Interviewer: What surface does the binder cover on this target, the DUF4488 domain-containing protein from Niabella?

The target sequence is: MKKYPFLVLLFAGLLYFKRATSQGKTTAQFWGVWELKERKMRGQPAFTPVRPGQYKLFTNDGSMQLFQVTDKGTFITSYGTYRLLSDSTFEESFTKSVYFSNPKPGITGFRFLTPEKMNSRFGEPGAYNEEIWVRIPYAGDAK

The starting design, a 63-residue minibinder, is: SLEEELKEAKKFLASIKKAVKKAKKAVKKDGSEEAALNLENLEFIKLNIEDTIKEYKKAIKNS

Computed backbone of the complex, before any changes:
């Protein structure tokens, strides 16, 4: 497999942690499959749409993966673990990635705009790249 | 900076184009389902980085 550098959109800022009084809170609000819908590059005034087909899965055991879906199949592009660091940050640690040969843990800012819509951000204060992820409903949800 | 991020994105695009070219050759030689799926995976990554580059160029123009 060829080594590819990971793009800035998943670049994590740092490292400053806050503890919430809800220590021991679960990651339940993350669990499920999310599709990348929009992004805002640093310095841009607005979010713009992203090409469909890029997904992220968060599981209750702390695992996560990135995958893509095309007409011919589903391809896992990265996998690893995640954990909450604060009310507004989580850490991602890739075990393997098509984008990195030696991935390092990254810190991602997050805010749930609704239970089905998450704004994430990467970078430094005043200079974030941002993403909008939207939860994909399960087949059982479509009753 | 936006210019540095664009430069890195272009560098990644160059490496992806090289991988796509190699994968196309593999499909011609091998013809296997696995080779075809690998090519499709690389083509999709290429499309996404091309979109990203467009967004960087727009961001620089607007800055």
């Amino acid at each position: 497999m060829k080594k590819y550098p990971f793009l800035v959109l998943l670049f994590a800022g740092l490292l400053y942690f806050k503890r919430a009084t809800s220590q021991g809170k679960t990651t339940a609000q993350f669990w499920g499959v999310w599709e990348l819908k929009e992004r805002k590059m640093r310095g841009q005034p607005a979010f713009t749409p992203v090409r469909p087909g890029q997904y992220k899965l968060f599981t209750n055991d702390g695992s996560m993966q990135l995958f893509q879906v095309t007409d011919k199949g589903t391809f896992i592009t990265s996998y690893g673990t995640y954990r909450l660091l604060s009310d507004s940050t989580f850490e991602e640690s890739f075990t393997k990635s098509v984008y990195f040969s030696n991935p390092k843990p990254g810190i991602t800012g997050f805010r749930f705009l609704t239970p089905e819509k998450m704004n994430s951000r990467f970078g430094e204060p005043g200079a974030y790249n941002e993403e909008i992820w939207v939860r994909i409903p399960y087949a059982g949800d479509a009753k | 900076s936006l210019e540095e991020e664009l430069k890195e994105a272009k560098k990644f695009l160059a490496s992806i184009k090289k991988a796509v070219k190699k994968a196309k050759k593999a499909v011609k030689k091998d013809g296997s389902e696995e080779a075809a799926l690998n090519l499709e995976n690389l083509e999709f990554i290429k499309l996404n980085i091309e979109d990203t580059i467009k967004e960087y160029k727009k961001a620089i123009k607007n800055s």

Designer: It covers strands and loops that mix basic, polar and hydrophobic side chains, mostly using the second of its two helices. Every structure and outcome we discuss is a computational prediction, not a measurement. Each step is compared with the working design, the best one so far.

Interviewer: What happens with the replacements F44M and L47E?

Designer: Predicted binding is reduced. In helix 2, binder F44 lies against target R51, G53, Q68 and T70, and binder L47 also leans on that arginine. The variant cannot be placed reliably, so its contacts are unknown, but losing either packing interaction could matter.

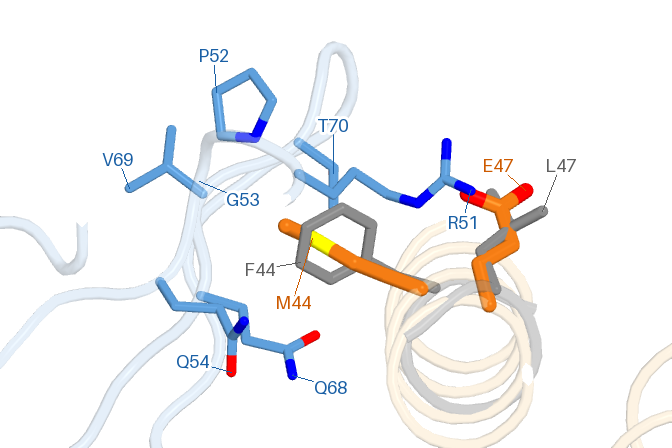
F44M and L47E near target R51, Q68 and T70, with old side chains gray, new ones orange and target residues blue. These views use one predicted model apiece and draw its polar contacts as dashes; the text follows the consensus of the predictions, so the two can differ.

Interviewer: And E5Y with F12L?

Designer: That is expected to be a weaker binder. Helix 1 gives up E5's salt bridge to target R42 and the F12 ring that rests on target P5 and Y99. No dependable pose shows what takes their place.

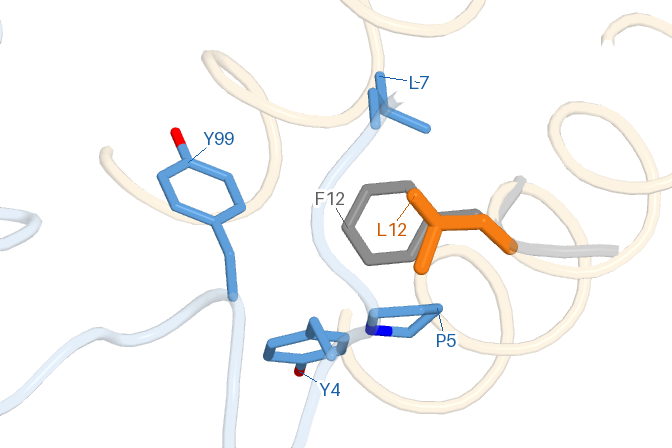
F12L overlaid on the earlier pose, near target P5 and Y99.

Interviewer: What about I45V and L47F?

Designer: They reduce predicted binding and leave the pose uncertain. Binder I45 only grazes target Q68, V98 and Y99, and valine is shorter still. Alternatively, a rigid ring may fit against target R51 less well than leucine.

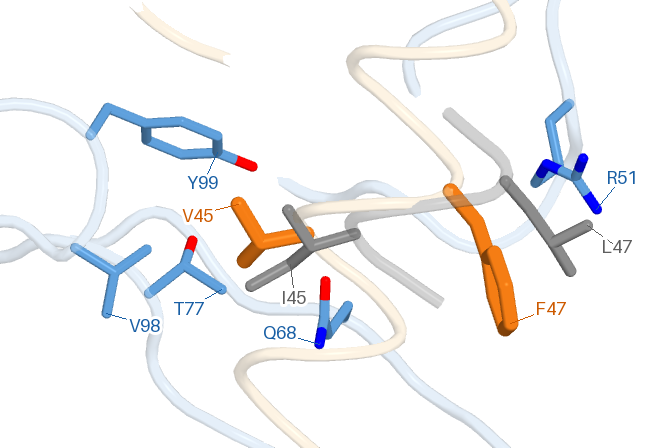
I45V and L47F near target R51, Q68, V98 and Y99.

Interviewer: How do E5M and E40L fare?

Designer: Predicted binding is reduced, with no clear placement. Binder E40 hydrogen-bonds to target T70 and the backbone of target K72, which a leucine side chain cannot do. The bridge to target R42 also goes, so the blame is undecided.

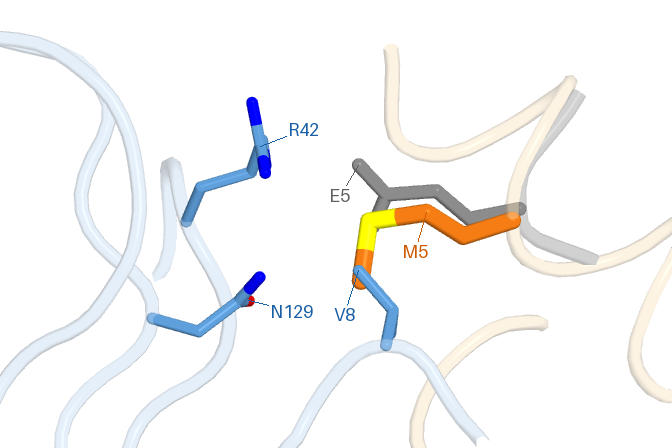
E5M overlaid on the earlier pose, near target R42 and N129.

Interviewer: And L2I with A19I?

Designer: A weaker binder is expected. In helix 1, L2 touches target R42, while A19 has no lasting partner. Isoleucine branches near the backbone and suits helices less well than either, but without a reliable pose that explanation is a guess.

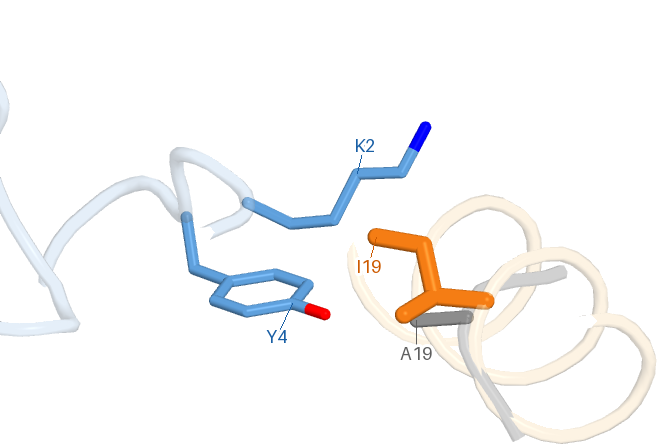
A19I overlaid on the earlier pose, near target K2 and Y4.

Interviewer: What do E5Q and E55M do?

Designer: They reduce predicted binding. Glutamine cannot form the salt bridge to target R42, and methionine replaces a glutamate lying against target M41. The variant has no settled pose to show which matters.

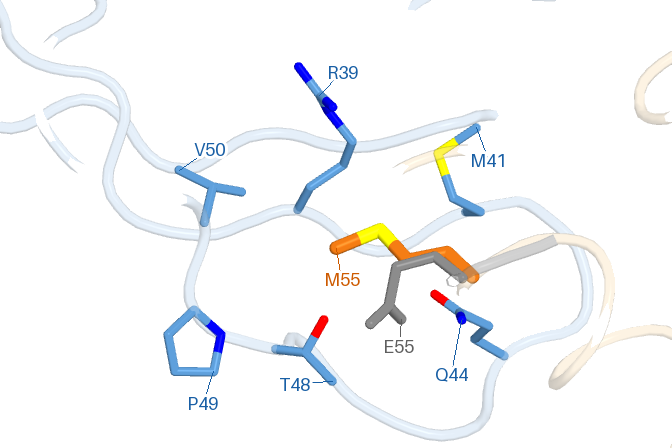
E55M near target R39, M41 and T48.

Interviewer: And F12M with D51K?

Designer: Predicted binding is greatly reduced, and the placement is uncertain. Binder D51 forms a salt bridge with target R51, so lysine plausibly turns attraction into repulsion. Losing the ring beside target Y99 may contribute.

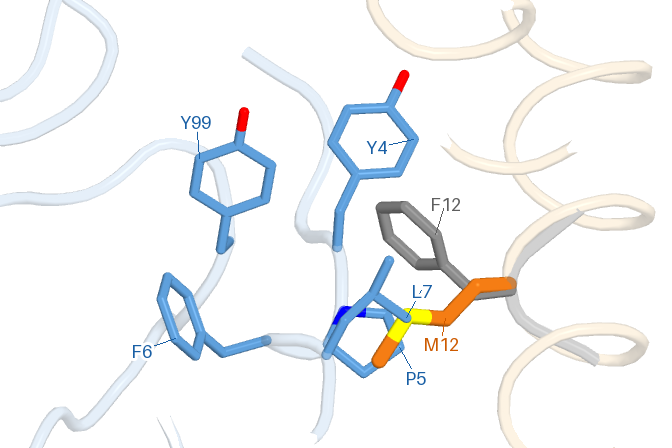
F12M overlaid on the earlier pose, near target P5 and Y99.

Interviewer: What comes of I16F and A59N?

Designer: Predicted binding is essentially unchanged, so the start remains the working design. Binder F16 reaches target Y99, where isoleucine had no steady partner. Binder N59 hydrogen-bonds to target Q44, as the alanine backbone did, and touches target P45. These new contacts bring no evident benefit.

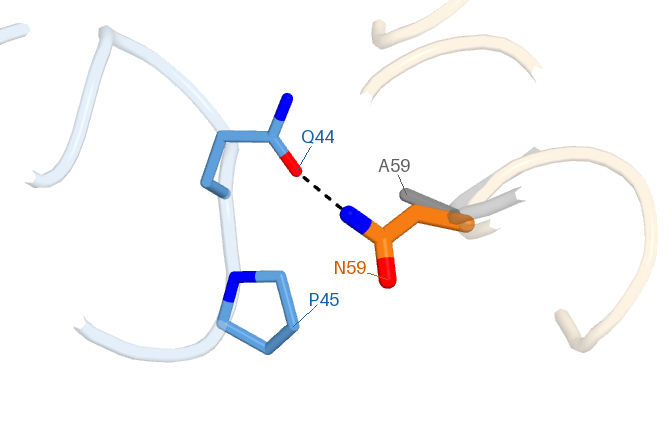
A59N near target Q44 and P45, with the old binder overlaid on the new pose.

Interviewer: How about E40L and N48D?

Designer: This variant is expected to be a weaker binder, and its pose is unresolved. Leucine again forfeits the hydrogen bonds to target T70 and K72, while aspartate puts a charge where binder N48 meets target Q54. Either could be responsible.

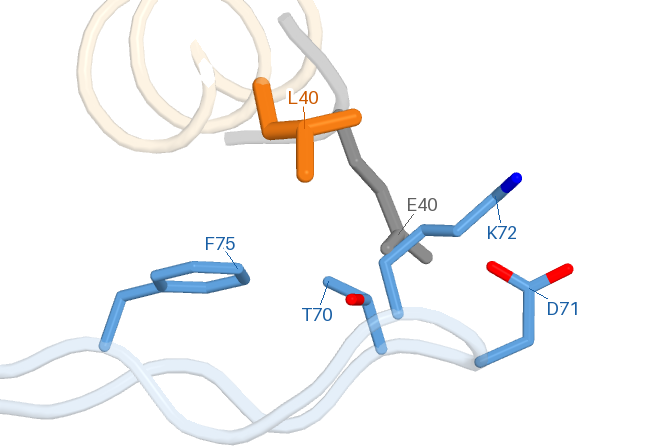
E40L near target T70, D71 and K72.

Interviewer: And A9E with F44L?

Designer: Predicted binding is reduced. Binder A9 has no regular target contact, and leucine may fill the phenylalanine's place by target Q68 and T70 poorly. With no trustworthy pose, the cause stays open.

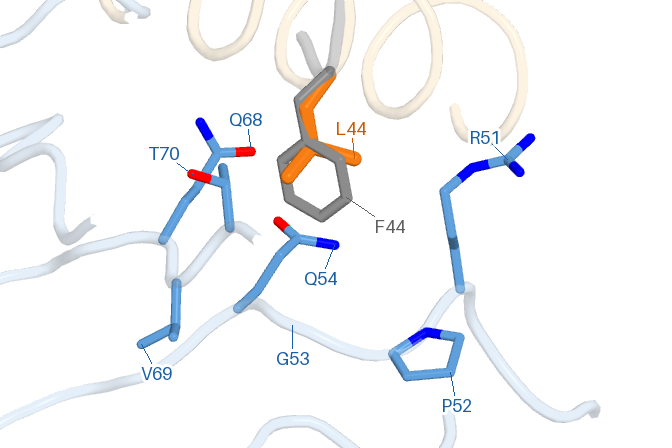
F44L near target R51, G53, Q68 and T70.

Interviewer: What about N38E and N41A?

Designer: Predicted binding is improved, and both enter the working design. Binder A41 loses asparagine's side-chain hydrogen bond to target Q68, but keeps the backbone one and still rests on target F75. Binder position 38 has no steady contact before or after. The contacts don't explain the gain, though both new residues favor a helix more than asparagine does.

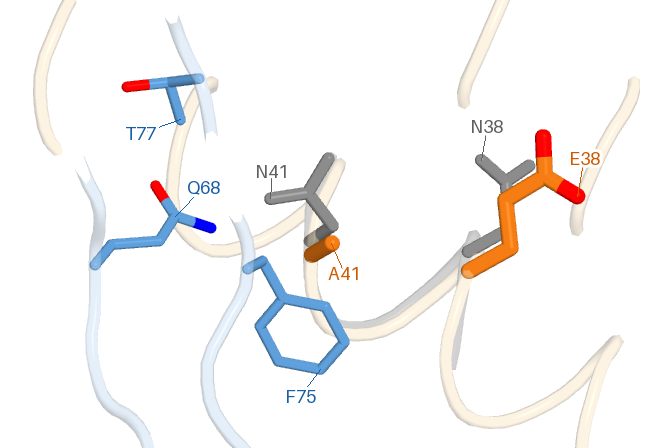
N41A and N38E with target Q68, F75 and T77.

Interviewer: And E5G, F44Y and E55L together?

Designer: They give what is expected to be a stronger binder, and all are carried forward. Binder G5 only brushes target R42, Y44 keeps the packing on target Q68 and T70, and L55 rests on target T48, giving up the salt bridge to target R39 that E55 has by this stage. The pose shifts, and binder E4 takes over E5's bridge to target R42. That may offset the losses, but no single replacement can be credited.

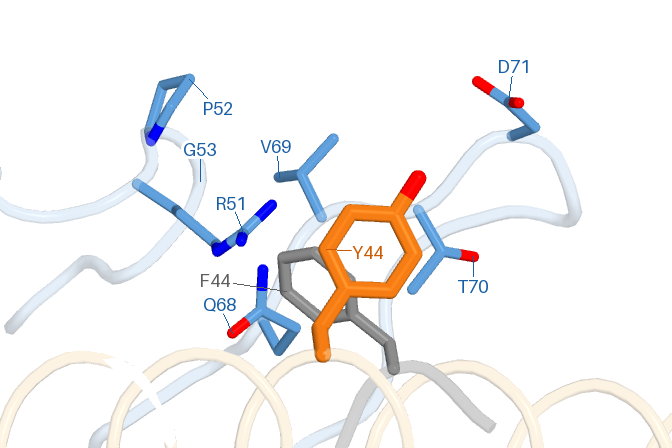
F44Y near target R51, Q68 and T70.

Interviewer: What do E4K and L42Q do?

Designer: They sharply reduce predicted binding, leaving no reliable pose. Lysine puts a positive charge where the binder pairs with target R42, and glutamine makes a hydrophobic contact with target V98 polar. Both look unfavorable.

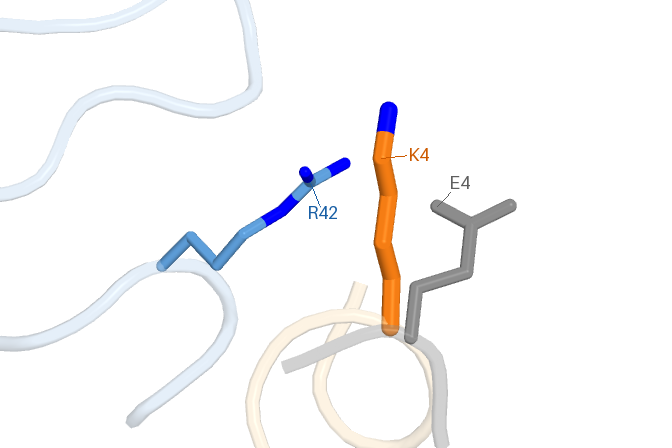
E4K overlaid on the earlier pose, beside target R42.

Interviewer: And E4R with E38R?

Designer: A much weaker binder is expected, its placement unclear. The acidic partner of target R42 goes again, as does binder E38, which now lies against target F75. Reversing these charges probably suits such a basic surface badly.

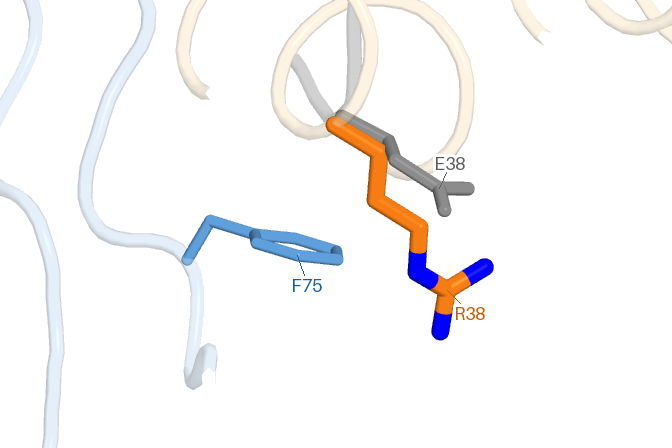
E38R overlaid on the earlier pose, beside target F75.

Interviewer: How does the step with S1G and L37I go?

Designer: Predicted binding is improved, so both stay. The binder's first residue only skims target R42 either way. Binder I37 keeps leucine's contacts along target K72, G73, T74 and F75, but not the one with target T70. Its shape may suit that stretch, though the contacts offer no clear reason.

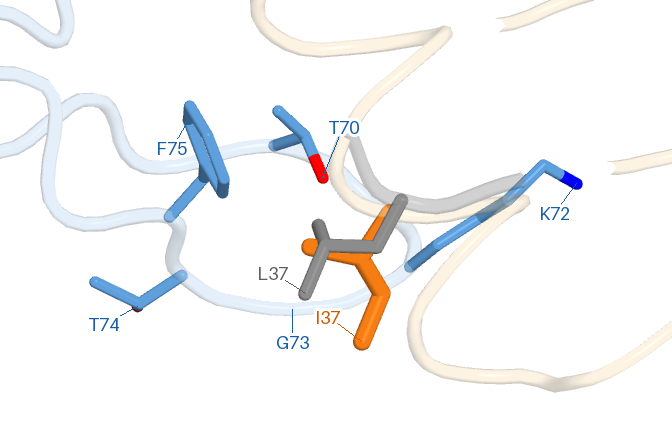
L37I near target T70, K72, G73, T74 and F75.

Interviewer: What about S15T and Y44E?

Designer: The result is expected to be a stronger binder and becomes the working design. Binder T15 lightly touches target V98 and Y99, where serine had no steady contact, and E44 stays on target Q68 while leaving T70. Elsewhere, binder F12 gains target F100, I37 leaves target F75, and E40's hydrogen bond moves from the backbone of target K72 to that of D71. A ring at binder position 44 thus appears dispensable here, and an acid may suit the basic surroundings.

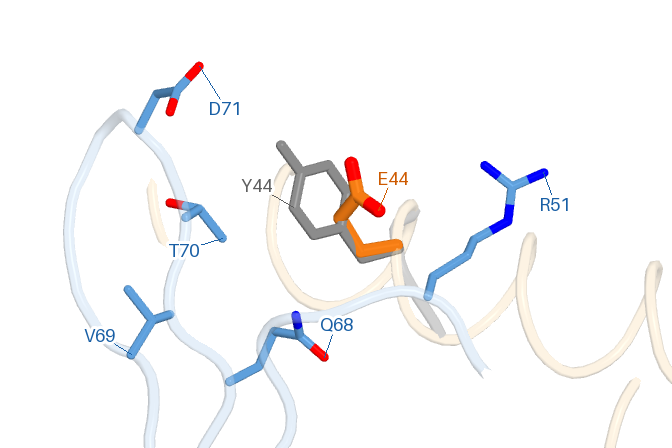
Y44E near target R51, Q68 and T70.

Interviewer: And I37Y with L47F?

Designer: Predicted binding is greatly reduced. Bulky rings replace the aliphatic side chains against target K72 to T74 and target R51. Crowding is plausible, although there is no dependable pose to confirm it.

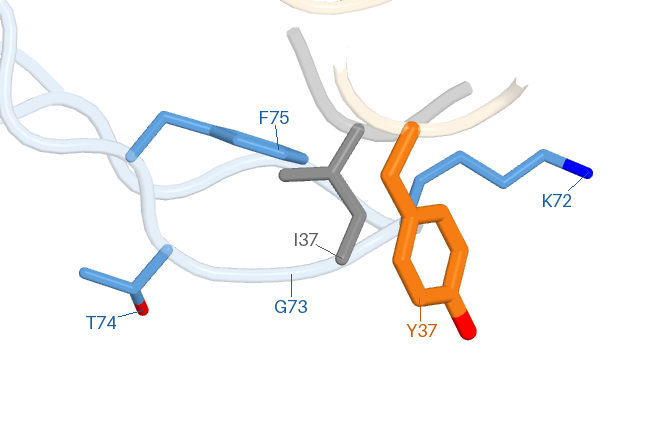
I37Y near target K72, G73, T74 and F75.

Interviewer: What happens with T52V and L55E?

Designer: They improve predicted binding, and both are kept. Binder T52 hardly reaches target M41 and Q44, whereas the similarly sized, nonpolar valine settles against target R39 and M41. Restored binder E55 keeps leucine's packing on target T48, adding a hydrogen bond to it and a salt bridge to target R39. Either replacement could supply the gain.

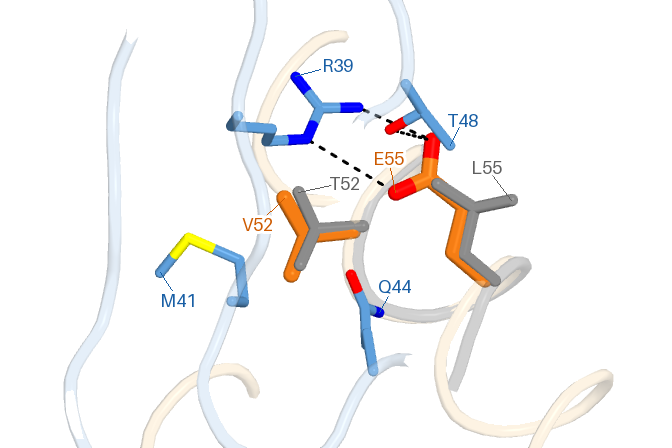
L55E and T52V near target R39, M41, Q44 and T48.

Interviewer: And E38R, D51E and Y56H?

Designer: That is expected to be a far weaker binder, with no clear pose. Arginine reverses the charge beside target F75, and glutamate lengthens the partner of target R51. Histidine replaces a tyrosine that lies against target M41, R42 and Q44 and hydrogen-bonds to the R42 backbone. Their effects cannot be separated.

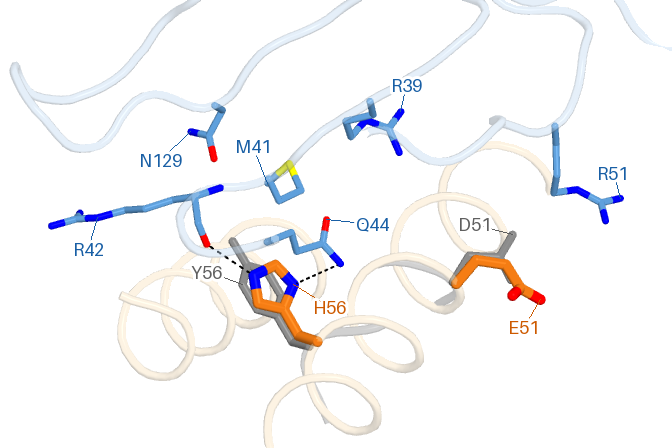
Y56H and D51E near target M41, R42, Q44 and R51.

Interviewer: Which design is best overall?

Designer: The one carrying S1G, E5G, S15T, L37I, N38E, N41A, F44E and T52V. Its predicted binding is greatly improved over the start, and its interface is modelled with confidence.

Its sequence is: GLEEGLKEAKKFLATIKKAVKKAKKAVKKDGSEEAAIELEALEEIKLNIEDVIKEYKKAIKNS

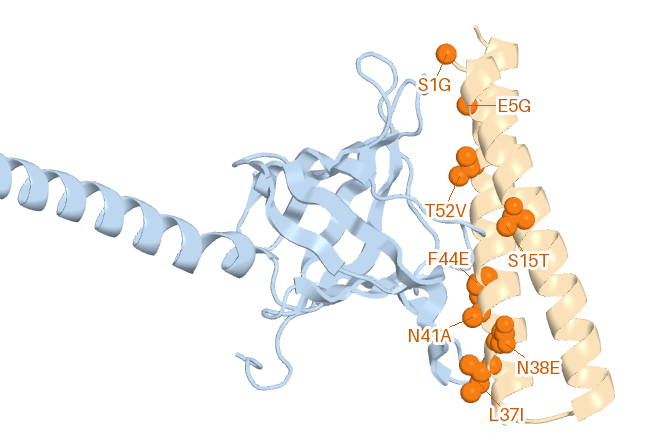
The final complex, with the target pale blue, the binder pale orange and side chains that differ from the start as orange spheres.

Interviewer: So what does this target want from a binder?

Designer: The predictions favor a helix that offers acids to the target's basic residues: binder E40 to target K72, D51 to target R51, and E55 to target R39. Binder N48 adds hydrogen bonds to target R39 and the R51 backbone, while binder E38 and E44 rest on target F75 and Q68.

They also favor aliphatic side chains between these: binder I37 on target K72 to T74, A41 on target F75, L42 on target V98, I45 on target Y99, L47 on target R51, and V52 on target M41. Rings fit at binder F12, against target F100, and Y56, against the target loop around R42.

They argue against positive charges at binder positions 4, 38 and 51, leucine at 40, and rings at 37 and 47. Because every step combines replacements, each of these preferences is an inference.